# Reading a nanobody's interface with PheA

Let's begin with the surface that the nanobody covered: a patchwork of helices, strands and loops, where charged side chains and small polar groups lay among leucines, isoleucines and aromatic rings. It belonged to PheA, the bifunctional chorismate mutase/prephenate dehydratase of Buchnera aphidicola subsp. Baizongia pistaciae.

The target sequence: MTLKNALLAFRNAINILDKNLINLLAKRKQLSLNIAHTKVKNNYPVRDIEREQMLLKNLTILGEKHFLNKKYIESLFSIILEDSVLTQKKWIKKYNLNKYKLEKISFLGSFGSYSHLAAQKYAKKHSKILTDKIYKNFSDVITSVEQQQSTYAILPIENQSSGLIIEVYKLLQKTPLFIIGNIYIHANHCLLAKKYTPILKIQKIYSHIQPFKQCSKFISLFPNWKLSNTTSTSEAIQHVAKENDNTIAALGNESYGELNKLEVIAKNISNKRNNITQFIILAQKKTYITNKKTHLKTIILISKKNENCEKIIRNILHKNKITLLKLKYYVTSKVLLEKIFFIEIENIYCIKHILKQFTIEIKCIKILGCF

The starting nanobody, a VHH of 121 residues: QVQLVESGGGVVQPGRSLRLSCAASGFTFDDYHMGWYRQAPGKQRELVASIRSEGDYTWYAFSVKGRFTISRDNSKNTMYLQMNSLKPEDTAVYYCARGYHTGDEHRFDVWGQGTQVTVSS

Modelled complex:
């Protein structure tokens, strides 16, 4: 009975100590969150190996002074330090996602498409974290920004192989949105397969139809290959990555192939080495056009029922010594010889004067953007 | 309401021809890239041909190039597929589709009900 009462008293004392230990660990964890706040504001790394090693050394010395085994203290505080690092990393990741979650970029395209890559490139170029919003058609992409459901839209306007994306130009005529930038995506198609797949063992190629066209010269070197169309290059890459089959390959981009653990079997296999897709970024409001008086670009849409319109445009630009960066058009009526022109000019000085002259001589003009 | 209606399917002998039509309504037809898909029994749906809104750019799958011709008449809101030198492998349900070409992808958002084409001896 007395021995049982002493044991119960010791167990109760241990329970009190364990509660205090938990409270101290909780306080330490809260301090780690405060440190994460400081690190995010000063852009410091989460892990500081030298400080962690010094802290462990000091704690083992302190522990030995209290007759605690060195290896025990090292193991215990290594666990505590790793938890601290993980807690800080999770908090910083969540903080960054919440801070920038209000800004969205809308596009038409699958994951890993040129539209997706262009959105990522725009975000990186402007040091932004943007949430992707994928839509089923270009009209919905534009509407999402008009209705302020998204901040930006990104749309292709030209591909070097297929030419103008006329459907986007038609939408640009109707929208009040502004072009605030350009992004260029270089088409570098690769042949992708499972690791250690010999090219001569390949029998079947998966891809979207456009890469098959763009790589037709390379494909012709292997006349026994069977070609299978997919809805996207990302679907083709995922299919090849999923199957345990060393006789199949995909055509697609290198980065998405590597993400899916595929090997590049052949690189730079496009018929044209400089196949570029140009994207534009649309937004509700212009960005800083009045605060910059340097080499800005102005994009102008001109619609005119006049065969001489291109000549008039070039004469106005020449008279005013304005650099013509790009002139593109498409024919809206072959019978009426109607054309719609899209012009990119270098905006150095008195743009208002040049716009006045365009308005007087041509009369059907819309400013799409200045950036 | 947006609608695509295919017609002109049927049963034909190998080597013969068919012409498919797709009547569009409920949207501005000449604002869109158009395409023909097919789905053979037990196979995935594949894009066969596509045509730009102005009719000045066409694309064909390798399996049909030289045999099939896509065209459109924007004044009639109608797209066509002329299928010559038909093979048993062309047997499928053919679907009309509306959408866009993005430079690296065909993206379609509206589909017809489909029309059956059967090529058998």
């Amino acid at each position: 009975m007395t021995l049982k009462n002493a044991l119960l008293a010791f167990r109760n004392a241990i329970n009190i100590l364990d509660k205090n230990l938990i409270n101290l660990l909780a306080k330490r964890k809260q301090l780690s969150l405060n440190i994460a706040h400081t690190k995010v504001k000063n852009n410091y790394p989460v892990r500081d190996i030298e400080r962690e090693q010094m802290l462990l050394k000091n704690l083992t010395i302190l522990g030995e002074k209290h007759f605690l085994n060195k290896k025990y203290i090292e193991s215990l505080f290594s666990i505590i330090l790793e938890d601290s690092v993980l807690t800080q990393k999770k908090w910083i990741k969540k903080y960054n996602l919440n801070k920038y979650k209000l800004e969205k970029i809308s596009f038409l395209g699958s994951f890993g498409s040129y539209s997706h890559l262009a959105a990522q490139k725009y975000a990186k170029k402007h040091s932004k974290i943007l949430t992707d919003k994928i839509y089923k058609n270009f009209s919905d992409v534009i509407t999402s920004v008009e209705q302020q459901q998204s901040t930006y839209a990104i749309l292709p306007i030209e591909n070097q192989s297929s030419g103008l994306i006329i459907e986007v130009y038609k939408l640009l005529q109707k929208t009040p949105l502004f072009i605030i930038g350009n992004i260029y995506i270089h088409a570098n198609h690769c042949l992708l397969a499972k690791k250690y797949t010999p090219i001569l063992k390949i029998q079947k190629i998966y891809s979207h139809i456009q890469p098959f066209k763009q790589c037709s010269k390379f494909i012709s070197l292997f006349p026994n290959w069977k070609l299978s169309n997919t809805t996207s290059t990302s679907e083709a890459i995922q299919h090849v990555a999923k199957e345990n089959d060393n006789t199949i390959a995909a055509l697609g981009n290198e980065s998405y192939g590597e993400l899916n653990k595929l090997e590049v079997i052949a690189k730079n296999i496009s018929n044209k080495r400089n196949n570029i897709t140009q994207f534009i970024i649309l937004a509700q409001k212009k960005t800083y056009i009045t605060n910059k008086k340097t080499h800005l670009k102005t994009i102008i849409l001109i619609s005119k029922k006049n065969e001489n319109c291109e000549k008039i445009i070039r004469n106005i630009l020449h008279k005013n010594k304005i650099t013509l960066l790009k002139l593109k058009y498409y024919v809206t009526s072959k019978v009426l010889l109607e054309k719609i022109f899209f012009i990119e000019i270098e905006n150095i000085y008195c743009i208002k004067h040049i716009l006045k002259q365009f308005t007087i001589e041509i009369k059907c003009i819309k400013i799409l953007g200045c950036f | 309401q947006v609608q695509l209606v295919e017609s002109g399917g049927g049963v034909v002998q190998p080597g013969r021809s068919l012409r498919l039509s797709c009547a569009a309504s409920g949207f501005t037809f000449d604002d869109y890239h158009m395409g023909w898909y097919r789905q053979a029994p037990g196979k995935q749906r594949e894009l066969v041909a596509s045509i730009r809104s102005e009719g000045d750019y066409t694309w064909y799958a390798f399996s049909v190039k030289g045999r099939f011709t896509i065209s459109r008449d924007n004044s009639k809101n109608t797209m066509y597929l002329q299928m010559n030198s038909l093979k048993p492998e062309d047997t499928a349900v053919y679907y009309c589709a509306r959408g866009y070409h993005t430079g690296d992808e065909h993206r379609f958002d509206v589909w017809g009900q489909g029309t059956q084409v059967t090529v058998s001896s």

Every structure here was predicted, and every verdict on binding was computed from those structures rather than measured. Residues are numbered sequentially along each chain, without an antibody numbering scheme.

In the starting model, the binder's CDR1 met the target's Lys170 and Lys174. CDR2 lay along the target from Ser162 to Lys170 and also reached Ile209. CDR3 covered target residues around Leu108, Tyr114 and Phe138, while the framework touched the target's Phe212 and Leu227. Each candidate in this ranked series was made from the best design so far and compared with it.

## 1. Aspartate 109 to serine

Swapping aspartate 109 to serine was a large predicted loss for binding. In CDR3, Asp109 had rested against the target's Lys136 and hydrogen-bonded to Asn137. With serine, the binder could not be placed reliably. Perhaps a shorter, neutral side chain lacked the reach and charge for this spot. Aspartate stayed.

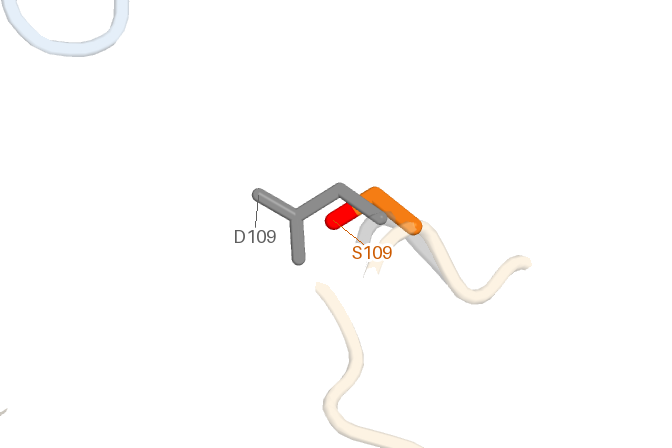
Aspartate 109 to serine, with the old binder laid onto the new pose, the old side chain gray and the new one orange; target residues, blue in close-ups, are too distant to be drawn here. In every panel, a dashed line is a polar contact in that particular model; the text goes by what most predictions agree on, which may be fewer bonds.

## 2. Aspartate 104 to phenylalanine

With aspartate 104 changed to phenylalanine, the binder was predicted to grip far less tightly. This CDR3 aspartate had leaned on the target's Tyr114 and hydrogen-bonded to its backbone. No trustworthy pose emerged for the variant, so we can only infer that a bulky, nonpolar ring fitted poorly there. The swap was dropped.

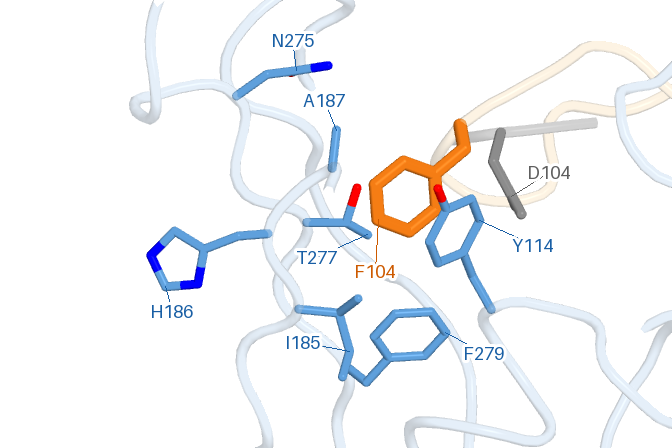
Aspartate 104 to phenylalanine, with target residues including Tyr114, His186 and Phe279.

## 3. Arginine 52 to glutamine

Arginine 52 to glutamine versus the best design so far: much weaker, by prediction. From CDR2, Arg52 had hydrogen-bonded to the target's backbone at Ser162 and Leu164. Glutamine can donate such bonds too, but it is shorter and uncharged, and may not have reached. The variant's placement was uncertain, and arginine remained.

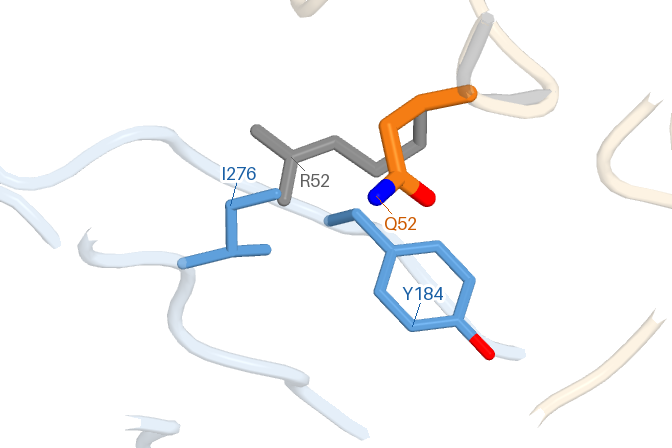
Arginine 52 to glutamine, with the old binder laid onto the new pose and target residues Tyr184 and Ile276.

## 4. Tryptophan 59 to asparagine

Changing tryptophan 59 to asparagine was a heavy loss for computed binding. The CDR2 tryptophan had lain against the target's Ile209, and with asparagine there was no dependable model of the complex. A plausible reading is that a hydrophobic contact was given up with nothing to replace it. The starting design stood.

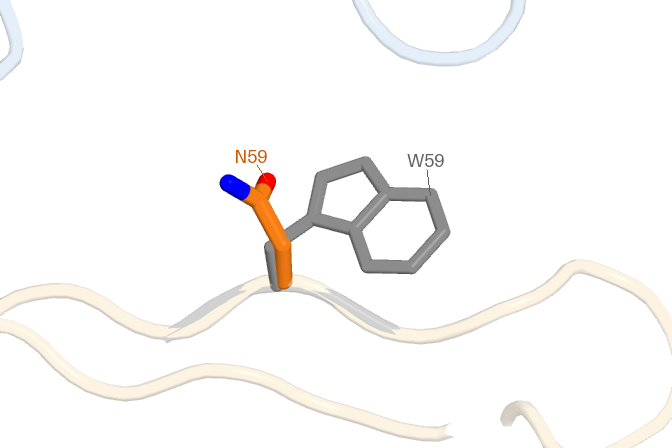
Tryptophan 59 to asparagine, with the old binder laid onto the new pose and no target residue near enough to draw.

## 5. Tryptophan 59 to aspartate

The form carrying tryptophan 59 to aspartate was predicted to grip the target more tightly. Asp59 still touched the target's Ile209, and it added a hydrogen bond to Gln210 and a salt bridge to Lys213 on the same helix.

Compare that with asparagine, which is nearly the same size and shape. The negative charge, facing a lysine, was the likely difference. This candidate became the best design so far.

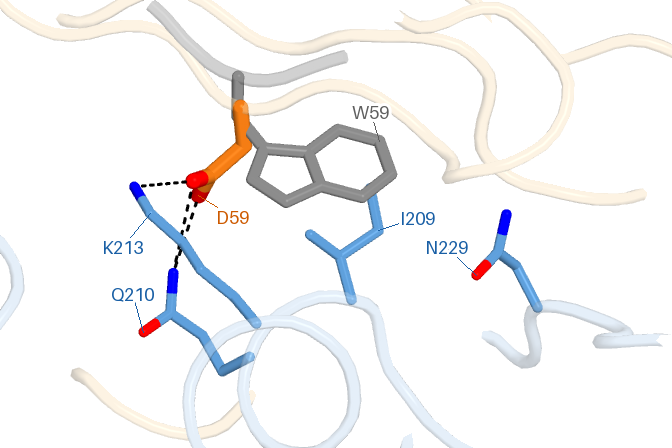
Tryptophan 59 to aspartate, with target residues Ile209, Gln210, Lys213 and Asn229.

## 6. Aspartate 59 to histidine

Against the best design so far, aspartate 59 to histidine came out far weaker in the prediction. Where aspartate had engaged the target's Ile209, Gln210 and Lys213, histidine gave no reliable pose. Like tryptophan and asparagine, it offered the lysine no negative charge, which supported the electrostatic reading. Asp59 was kept.

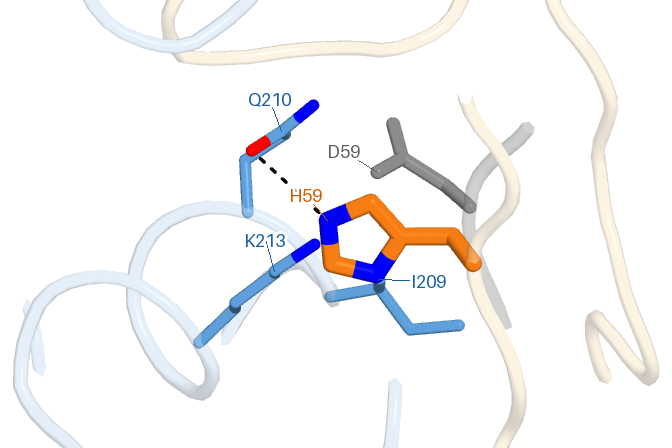
Aspartate 59 to histidine, with target residues Ile209, Gln210 and Lys213.

## 7. Glutamate 105 to glutamine and histidine 106 to leucine

Together, glutamate 105 to glutamine and histidine 106 to leucine were a large loss for modelled binding. In CDR3, Glu105 had hydrogen-bonded to the side chain and backbone of the target's Ser110 and touched Ser113 and Ser232. The binder's His106 had sat against the target's His208, sharing a hydrogen bond.

The pair removed a charge and a polar ring, and left the pose unresolved. We can't tell which swap mattered more, and neither was carried forward.

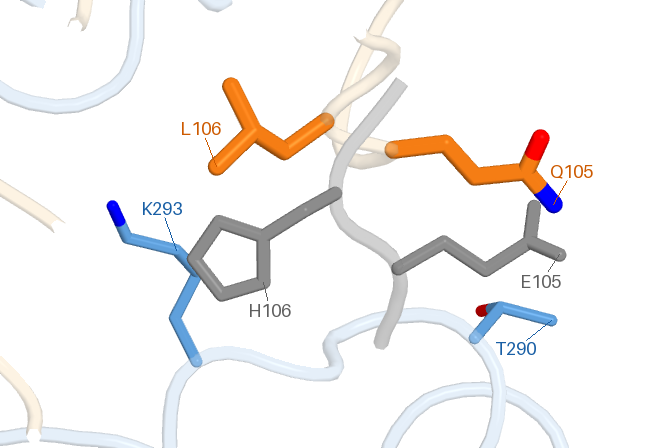
Glutamate 105 to glutamine and histidine 106 to leucine, with the old binder laid onto the new pose and target residues Thr290 and Lys293.

## 8. Histidine 106 to tyrosine and arginine 107 to tryptophan

With histidine 106 changed to tyrosine and arginine 107 to tryptophan, the binder was expected to hold on more tightly. Tyr106 gave up the hydrogen bond to the target's His208 but lay against both His208 and Gln210. Next door in CDR3, Arg107 had touched only the target's Leu108, whereas Trp107 spread across Leu108, Gly109, Ser110 and Ser113.

Elsewhere, the binder's Ser53 gained a hydrogen bond to the target's Lys170, while its Asp104 lost the one to Tyr114. Broader aromatic packing probably helped, though neither swap was tested alone. Both joined Asp59 in the best design so far.

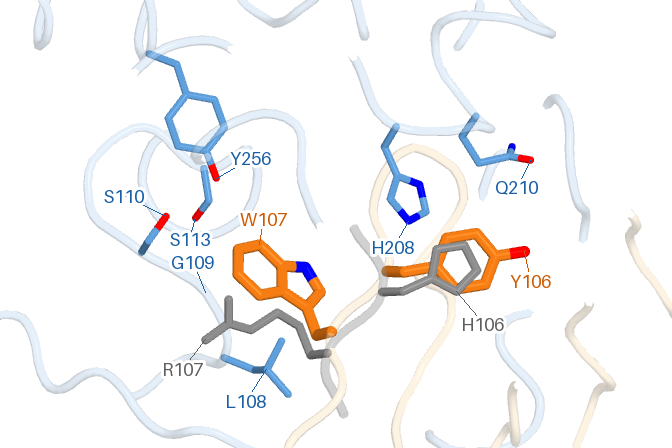
Histidine 106 to tyrosine and arginine 107 to tryptophan, with target residues including Leu108, Ser110, Ser113, His208 and Gln210.

## 9. Serine 53 to tryptophan

Serine 53 to tryptophan versus the best design so far: far weaker predicted binding. This CDR2 serine had hydrogen-bonded to the target's Glu167 through both backbone and side chain, and to Lys170 as well. Tryptophan covered the target's Ile165, Ile166 and Glu167 but made none of those bonds.

In CDR1, Asp30 lost its backbone bond to the target's Lys170, and Asp31 moved its salt bridge from Lys174 to Lys170. Extra bulk apparently could not make up for a disturbed polar network. Serine stayed.

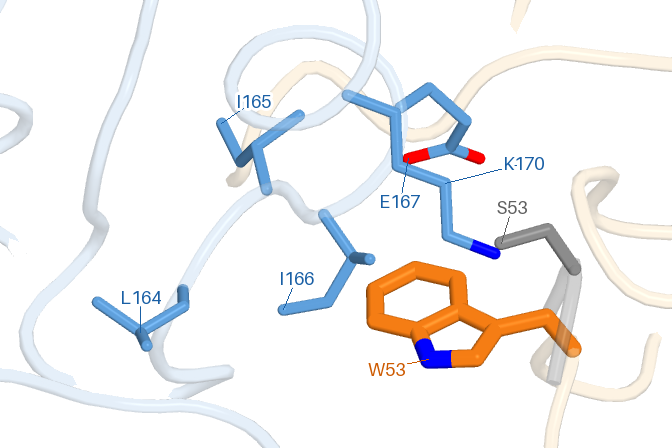
Serine 53 to tryptophan, with target residues Leu164, Ile165, Ile166, Glu167 and Lys170.

## 10. Histidine 33 to asparagine

Histidine 33 to asparagine was predicted to be roughly binding-neutral. At this CDR1 position, both side chains merely grazed the target's Glu167. The binder's Tyr32 and Tyr57 gained hydrogen bonds, but its Tyr100 lost one, and its Lys43 came near the like-charged Lys204 of the target. Those changes may have cancelled out, and the swap was not adopted.

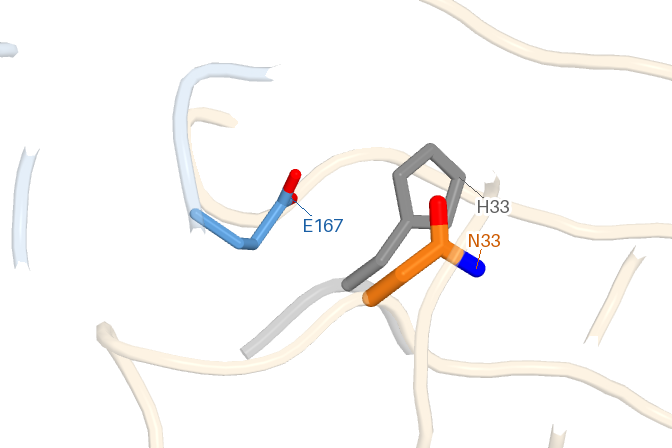
Histidine 33 to asparagine, with target residue Glu167.

## 11. Histidine 33 to lysine

The form with histidine 33 changed to lysine had a much looser predicted grip. You might have expected a salt bridge to the target's Glu167, which histidine had only brushed, but Lys33 bonded to it through its own backbone instead. Meanwhile, the binder's Ser53 lost its hydrogen bonds to that glutamate. This disruption may have outweighed the polar contacts gained elsewhere. Lysine was set aside.

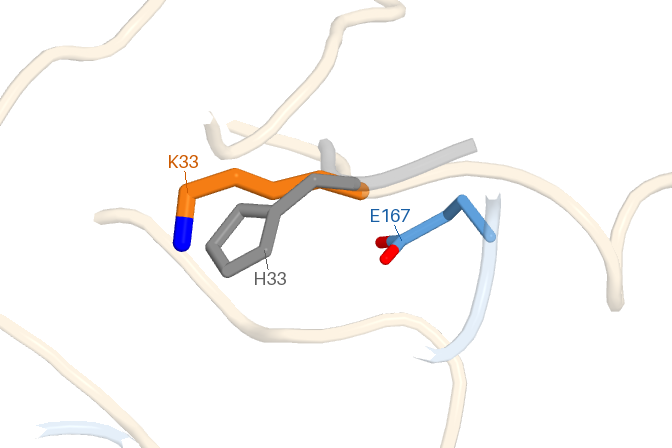
Histidine 33 to lysine, with target residue Glu167.

## 12. Histidine 33 to tyrosine

Compared with the best design so far, histidine 33 to tyrosine was computed to be stronger. Tyr33 settled against the target's Glu167, turning a glancing contact into real packing. The binder's Tyr32 and Tyr100 gained hydrogen bonds to the target's Asn137, and its Glu105 gained one to His208, although bonds to the target's Phe138, Asn159 and Gln214 were lost.

A larger, neutral ring seemingly filled space that histidine and asparagine had left open, without the disturbance seen with lysine. Tyr33 was carried forward.

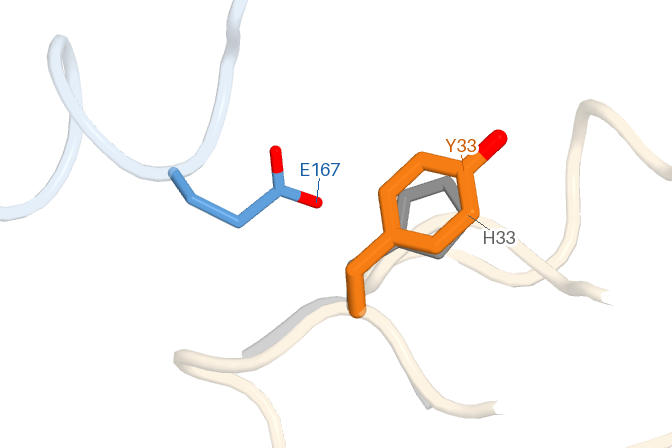
Histidine 33 to tyrosine, with target residue Glu167.

## 13. Threonine 102 to tryptophan and glutamate 105 to tyrosine

Pairing threonine 102 to tryptophan with glutamate 105 to tyrosine was a steep loss for predicted binding. In CDR3, Trp102 kept threonine's contacts with the target's Phe138 and Pro156 and added Leu108, Asn159 and Ile165. But Glu105, which by then had hydrogen-bonded to the target's His208, Ser232 and Thr233, gave way to a tyrosine that only skimmed Leu108 and Gly109.

The binder's Tyr33 also lost its packing against Glu167. Losing the glutamate's network was a plausible cause, though crowding by tryptophan could not be excluded. Both swaps were dropped.

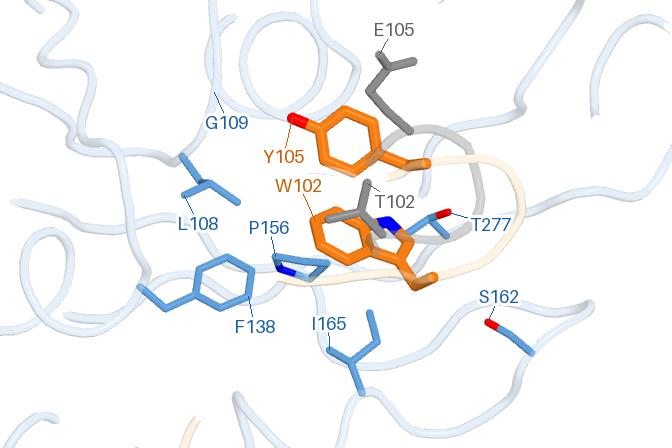
Threonine 102 to tryptophan and glutamate 105 to tyrosine, with target residues including Leu108, Gly109, Phe138, Pro156 and Ile165.

## 14. Aspartate 31 to asparagine and arginine 98 to leucine

With aspartate 31 changed to asparagine and arginine 98 to leucine, the binder was modelled as gripping far less tightly. Asp31 in CDR1 had formed a salt bridge with the target's Lys174. The pose now shifted, and Asn31 lay against the target's Ile166, Tyr330 and Val331, bonding to the valine's backbone. In CDR3, Arg98 had scarcely reached the target's Asn137, and leucine made no consistent contact.

The salt bridge may have anchored the pose, or arginine may have supported the loop's shape; the pair could not separate these ideas. Neither swap was kept.

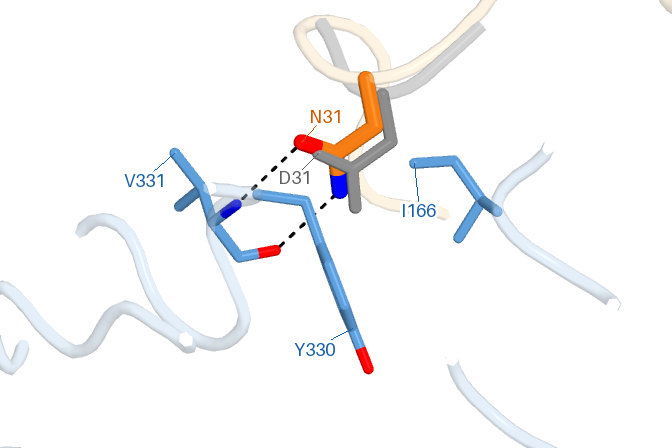
Aspartate 31 to asparagine, with the old binder laid onto the new pose and target residues Ile166, Tyr330 and Val331.

## What the predictions favored

The best design overall was candidate 12, with far better predicted binding than the start and a confidently modelled interface. It carried histidine 33 to tyrosine, tryptophan 59 to aspartate, histidine 106 to tyrosine and arginine 107 to tryptophan.

Its sequence: QVQLVESGGGVVQPGRSLRLSCAASGFTFDDYYMGWYRQAPGKQRELVASIRSEGDYTDYAFSVKGRFTISRDNSKNTMYLQMNSLKPEDTAVYYCARGYHTGDEYWFDVWGQGTQVTVSS

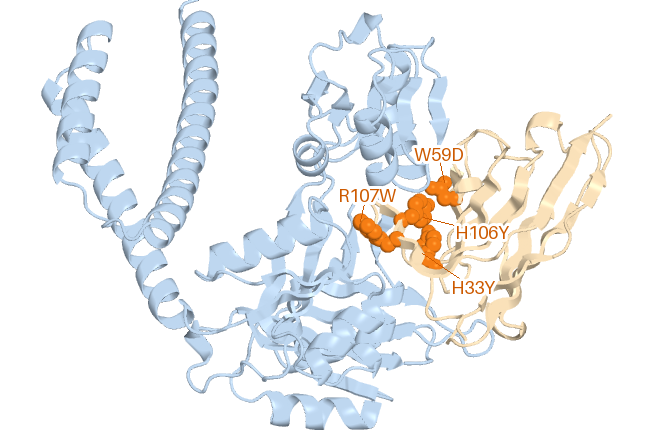
The whole final complex, with the target pale blue, the binder pale orange and the side chains that differ from the start as orange spheres.

So what did this target want? First, the predictions favored acidic side chains facing its lysines: the binder's Asp59 at Lys213, Asp31 at Lys174, Glu54 at Lys170, and Asp109 beside Lys136 and Asn137. Position 59 gave the clearest evidence for charge.

Second, they favored keeping the binder's close-fitting polar residues: a long arginine at 52 to reach the target's backbone, a small serine at 53 beside Glu167, and aspartate at 104. Glutamate at 105 probably belonged in this group, though it was changed only in pairs.

Third, they favored aromatic rings where there was a surface to lie on: the binder's Tyr33 on Glu167 and, as a pair, Tyr106 on His208 and Trp107 around Leu108. The binder's Tyr100 and its framework contacts near the target's Ile209 and Thr231 also carried the modelled interface, but were never varied.

What the predictions disfavored was removing those charges, placing lysine at 33, or putting a large ring at 53 or 104. On this surface, extra packing appeared to help only when the main polar anchors stayed in place.